Q: The target is an HPt domain-containing protein from Nereida, and the binder is a nanobody.
Target sequence: MIDWAQVRALQSDVGDEIFDEVVKIFDIETRGLIGALEGSTTDAERSKIAHGIRGSAVNFGMSDVVEAAKQIEQQPENVAHVATLRQAYDSTIDVFLTNLGAKRLNQEFG
Starting nanobody: QVQLVESGGGLVQPGRSLRLSCAASGYDIDFQPVAWYRQAPGKQRELVASITWNGQQYYADSVKGRFTISRDNGKNTVYLQMNSLKPEDTAVYYCNVVSEGYWGQGTQVTVSS
Both the structures and the shifts in binding discussed here are a computer model's predictions; none of them has been observed in an experiment. Numbering simply runs along each chain. The first swap is Q32E, in CDR1 of the nanobody. What does Q32 do, and what happens?

A: In the starting design, the template for this step, the side chain of Q32 hydrogen-bonds to the backbone of the target's G52. Q32E is predicted to bind far worse, so the template keeps Q32. The model cannot place E32 reliably, and the old hydrogen bond is not seen. The likely problem is the negative charge, since glutamate is otherwise close to glutamine in size.

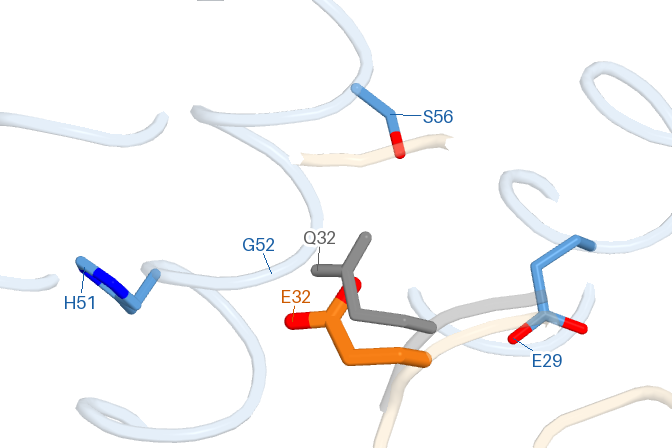
Close-up of Q32E, with the old side chain in gray, the new one in orange and the target's E29, H51, G52 and S56 in blue. In every panel, a dashed line is a polar contact in that particular model; only those that persist from model to model count as bonds in the text.

Q: The next step tries Q32T at the same position. How does a shorter, uncharged side chain fare?

A: The bond at stake is the same one, from Q32 to the backbone of the target's G52. Q32T is computed to be unfavorable, though less severely than the glutamate, and Q32 stays. T32 has no dependable placement either. Threonine is polar but short, so it probably cannot reach as glutamine does.

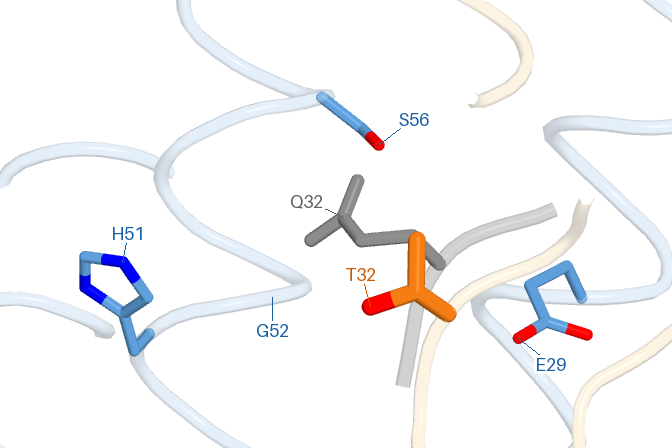
Close-up of Q32T, with the target's E29, H51, G52 and S56.

Q: Now two swaps come together, P33F + S50A. What were those residues touching?

A: P33, in CDR1, packs against the target's E29, while S50, in CDR2, makes only slight contact with I25. The pair is predicted to be deleterious, and neither swap is kept. Both new side chains are placed uncertainly, so the contacts don't explain the loss. Phenylalanine's bulk at 33 is one possible cause, but the two swaps were not separated.

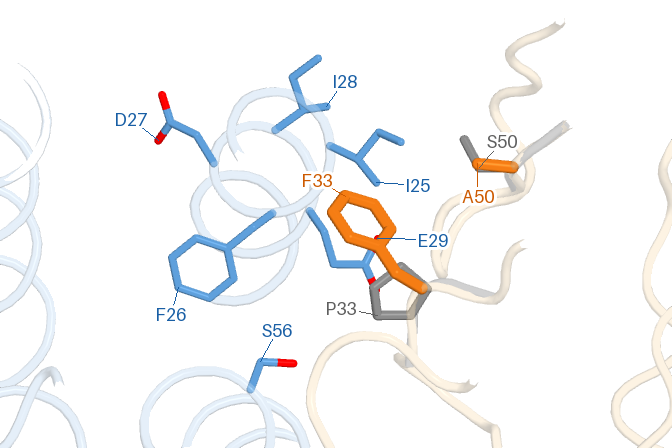
Close-up of P33F + S50A laid onto the earlier design's pose, with the target's I25, F26, D27, I28, E29 and S56.

Q: W53M is next, in CDR2. What does the tryptophan contribute?

A: A good deal: W53 packs on the target's E29, G32, L33 and A36, and its backbone hydrogen-bonds to E29. With methionine there, predicted affinity decreases greatly, so W53 remains in the template. The model has no settled position for M53. Methionine is nonpolar too, which suggests that what is missed is the broad, flat aromatic ring.

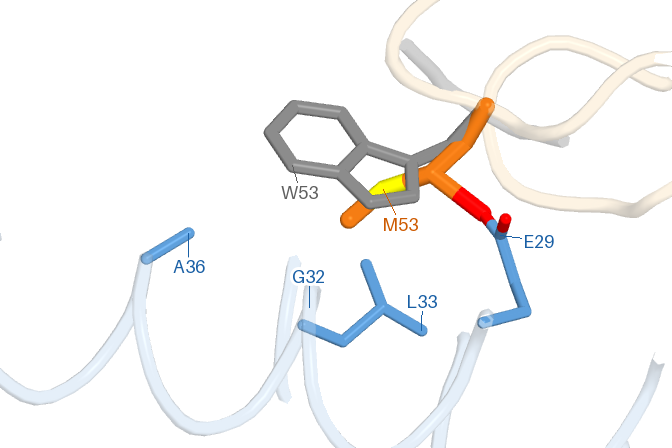
Close-up of W53M, with the target's E29, G32, L33 and A36.

Q: The following step moves to CDR3 with G101M. Does the glycine do anything at the interface?

A: Very little; G101 has only a faint contact with the target's D13. The swap to methionine is predicted to bind better, and M101 joins the template. It packs on A9, L10 and D13, and the binder's W103 gains a hydrogen bond to D13. Glycine has no side chain, so the likely benefit is a long nonpolar one covering surface that was left open.

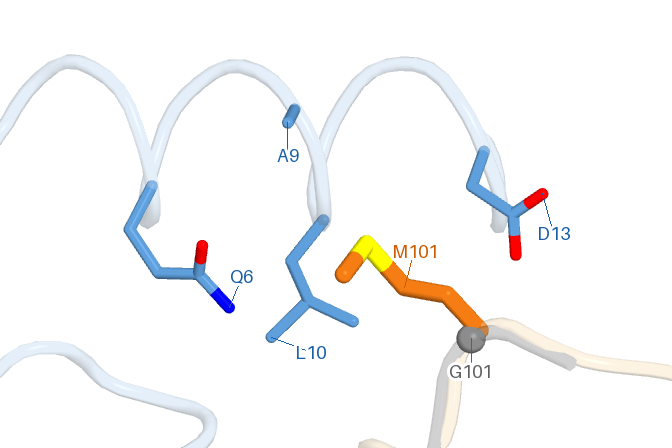
Close-up of G101M, with the target's Q6, A9, L10 and D13.

Q: With M101 in place, T52L is tried in CDR2. What was T52 touching?

A: It grazes the target's I28 and E29 without really packing on either. T52L brings a predicted gain, and L52 is carried forward. The leucine now packs on E29. It is larger and less polar than threonine, which probably lets it fill more of the space beside the target.

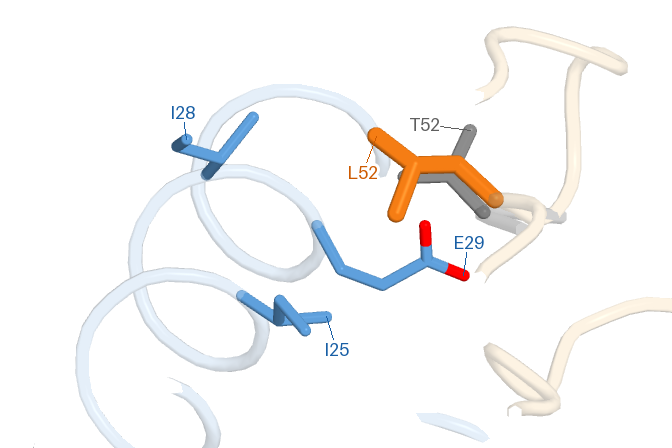
Close-up of T52L, with the target's I25, I28 and E29.

Q: S99L returns to CDR3. What is the serine's role, and does leucine improve on it?

A: In the current template S99 packs on the target's F60. Leucine is predicted to be deleterious here, so S99 stays. L99 does find new neighbors, packing on F26, E29 and S56, with a backbone hydrogen bond to N59. Yet L52 no longer packs on E29, and W103 loses its bond to D13. The larger side chain may be disturbing contacts elsewhere that were worth more.

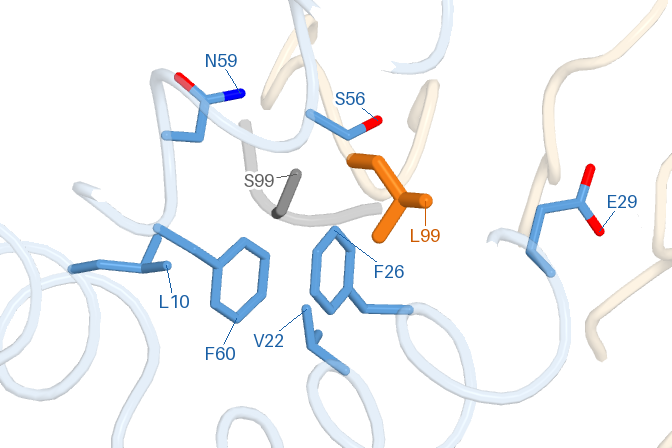
Close-up of S99L, with the target's L10, V22, F26, E29, S56, N59 and F60.

Q: Next comes L52I, exchanging one nonpolar side chain for another of the same size. What does L52 hold at this point?

A: It packs on the target's E29. Despite the similarity, L52I is predicted to bind worse, and the template keeps leucine. I52 only skims I25, I28 and E29. Size and polarity hardly change, so the difference probably lies in shape: isoleucine branches closer to the backbone.

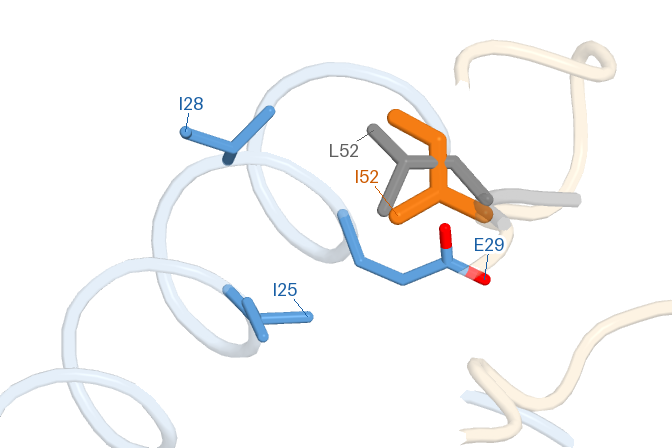
Close-up of L52I, with the target's I25, I28 and E29.

Q: F31V goes back to CDR1. What does the phenylalanine touch?

A: F31 packs on three target residues: L33, K48 and I49. The change to valine is computed to be highly unfavorable, and F31 is retained. V31 still packs on L33 and picks up G52, but K48 and I49 are lost. Valine is nonpolar but much smaller and not aromatic, so it likely covers too little of this patch.

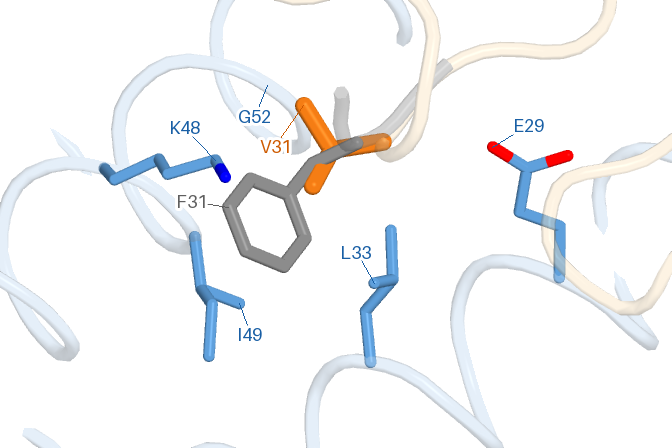
Close-up of F31V, with the target's E29, L33, K48, I49 and G52.

Q: Then P33D, this time with position 33 changed alone. What is there to lose?

A: P33 still packs on the target's E29. A large predicted loss follows, so the proline stays. D33 cannot be placed with any certainty. Aspartate puts a negative charge where the neighboring target residue is itself acidic, and repulsion between the two is a reasonable explanation.

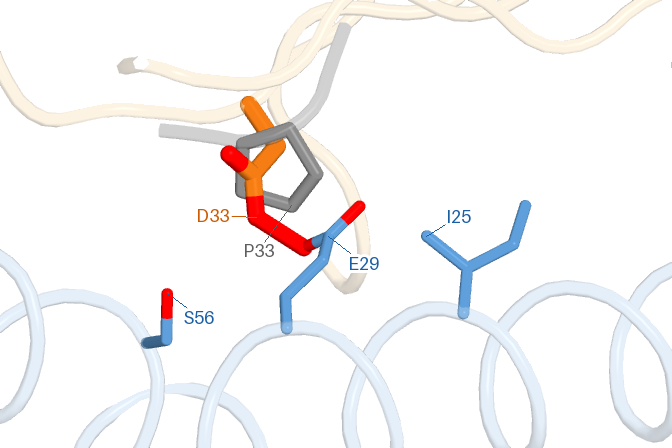
Close-up of P33D, with the target's I25, E29 and S56.

Q: W53F revisits the CDR2 tryptophan, this time with another aromatic. Do its contacts carry over?

A: W53 has the same role as before, packing on the target's E29, G32, L33 and A36 with a backbone hydrogen bond to E29. Phenylalanine is predicted to be beneficial, and F53 enters the template. It reproduces every one of those contacts, so they show why the swap is tolerated but not why it is better. A smaller ring may simply fit more comfortably.

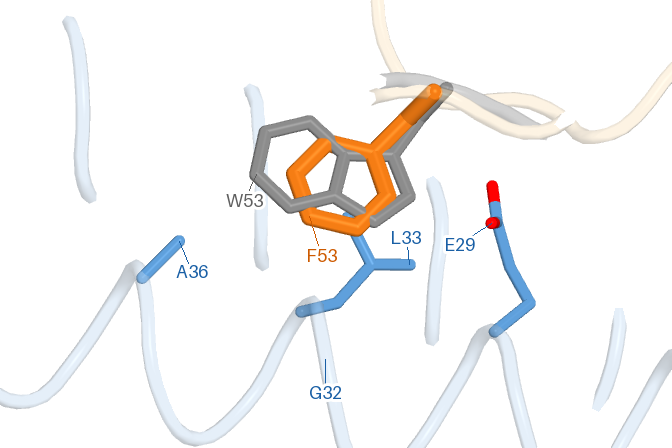
Close-up of W53F, with the target's E29, G32, L33 and A36.

Q: The next step is Y58L, also in CDR2. How engaged is the tyrosine?

A: Only lightly, brushing the target's I28. Y58L is predicted to be neutral, and the template goes on with Y58. L58 packs on I25 instead. Trading one modest nonpolar contact for another would fit the lack of change.

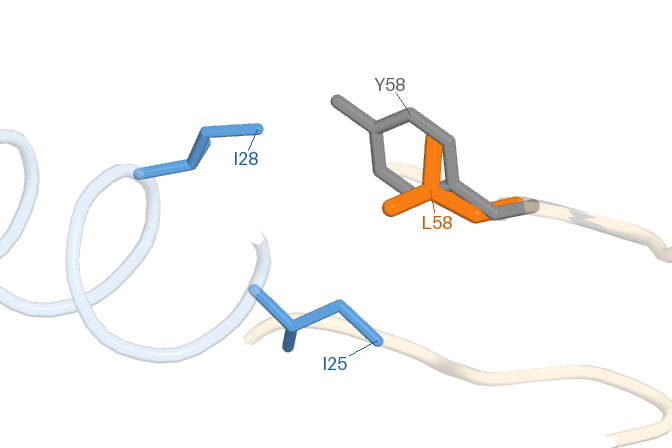
Close-up of Y58L, with the target's I25 and I28.

Q: Y27L tests the edge of CDR1. What does Y27 touch?

A: It packs on the target's H51. Predicted affinity stays about the same with leucine, and Y27 is left in place. L27 has no lasting contact with the target, so the tyrosine's contact with H51 was probably worth little.

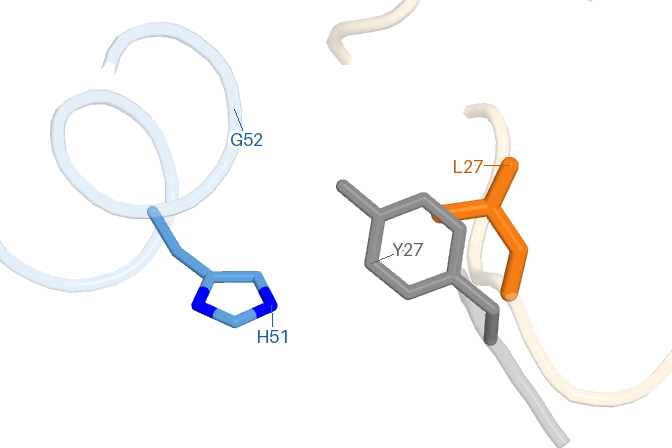
Close-up of Y27L, with the target's H51 and G52.

Q: Two CDR1 swaps now arrive together, D30E + Q32R. What did the old pair do?

A: D30 forms a salt bridge with the target's K48 and packs on it, while the side chain of Q32 hydrogen-bonds to the backbone of G52. The pair is computed to be favorable, and both swaps are carried forward. E30 keeps the salt bridge. R32 keeps the bond to G52, packs on G52 and G55, and adds a hydrogen bond to S56. The longer, positively charged arginine plausibly helps, but the gain belongs to the pair, as neither swap was tried alone.

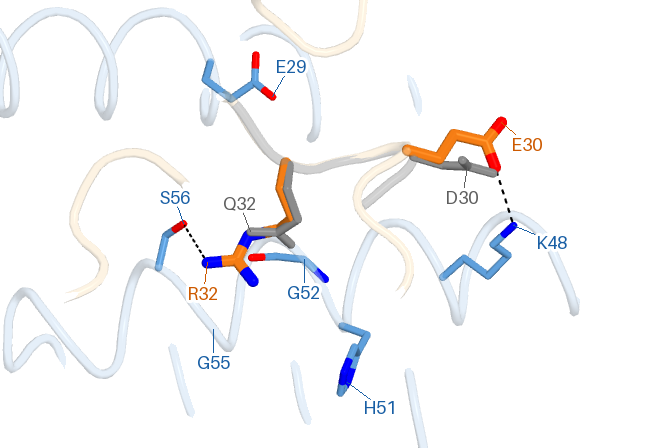
Close-up of D30E + Q32R, with the target's E29, K48, H51, G52, G55 and S56.

Q: Another pair follows, P33A + S99G, one in CDR1 and one in CDR3. What are they replacing?

A: P33 packs on the target's E29. S99 packs on L10 and F60, and its backbone hydrogen-bonds to N59. Together the swaps are predicted to bind better, and both join the template. A33 still packs on E29 and adds a backbone hydrogen bond to it, which makes sense because alanine frees a backbone group that proline lacks. G99 gives up the packing but keeps its bond to N59. Elsewhere, R45 now packs on I18 and M101 on N59, while V98 loses V22. How the benefit divides between the two swaps is unknown.

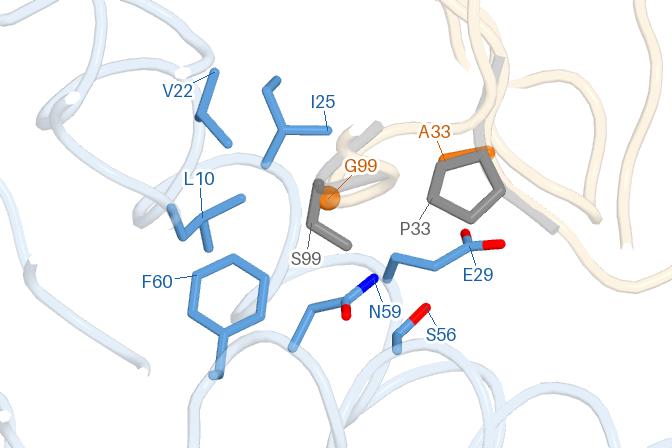
Close-up of P33A + S99G, with the target's L10, V22, I25, E29, S56, N59 and F60.

Q: Y58F comes back to position 58, removing just the tyrosine's hydroxyl. Does that matter?

A: Y58 is still only grazing the target's I28. The swap makes no real difference to predicted binding, so Y58 stays. F58 packs on I28 a little more firmly, but this position seems to have small influence whichever side chain it carries.

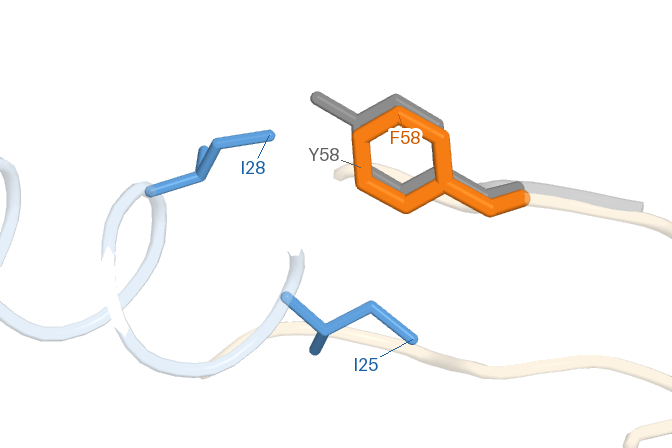
Close-up of Y58F, with the target's I25 and I28.

Q: And M101L, in CDR3? What would leucine have to match?

A: M101 packs on the target's A9, L10, D13 and N59. Leucine is predicted to bind about equally well, and M101 is kept. L101 holds L10, D13 and N59 but gives up A9. Both side chains are nonpolar and of useful size, which probably explains the near tie.

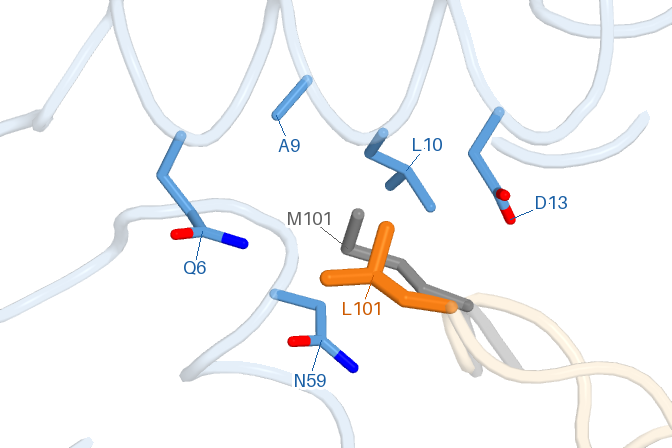
Close-up of M101L, with the target's Q6, A9, L10, D13 and N59.

Q: Which design does that leave as the best?

A: The template as it now stands, carrying D30E, Q32R, P33A, T52L, W53F, S99G and G101M. It is predicted to bind far better than the starting nanobody.
Final nanobody: QVQLVESGGGLVQPGRSLRLSCAASGYDIEFRAVAWYRQAPGKQRELVASILFNGQQYYADSVKGRFTISRDNGKNTVYLQMNSLKPEDTAVYYCNVVGEMYWGQGTQVTVSS

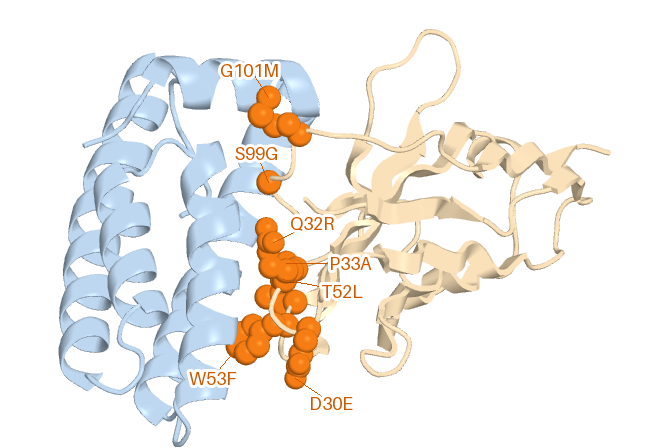
The whole final complex, with the target in pale blue, the binder in pale orange and the side chains that differ from the start as orange spheres.

Q: So what does this target want from a binder?

A: The predictions favor acidic side chains facing the target's K48: D28 and E30 both form salt bridges with it, and D30 did so before. Beside them, position 31 needs a large aromatic, as valine falls well short. Position 32 needs a side chain long enough to bond with the backbone of G52. Glutamine does this and so does arginine, though arginine was tested only alongside D30E; glutamate and threonine are best avoided.

Position 33, next to the target's E29, should not carry a negative charge. Small alanine looks suitable, but its gain was shared with S99G, and the case against phenylalanine is clouded by S50A. In CDR2, position 53 calls for an aromatic, with phenylalanine favored over tryptophan and methionine a poor choice. Position 52 prefers leucine to threonine or isoleucine.

In CDR3, position 101 rewards a sizable nonpolar side chain, either methionine or leucine, against A9, L10 and D13. Position 99 seems to want something small that keeps the backbone bond to N59; leucine keeps that bond and still loses, while glycine's own share of its pair's gain is unknown. Positions 27 and 58 tolerate the changes tried, so they offer freedom more than affinity.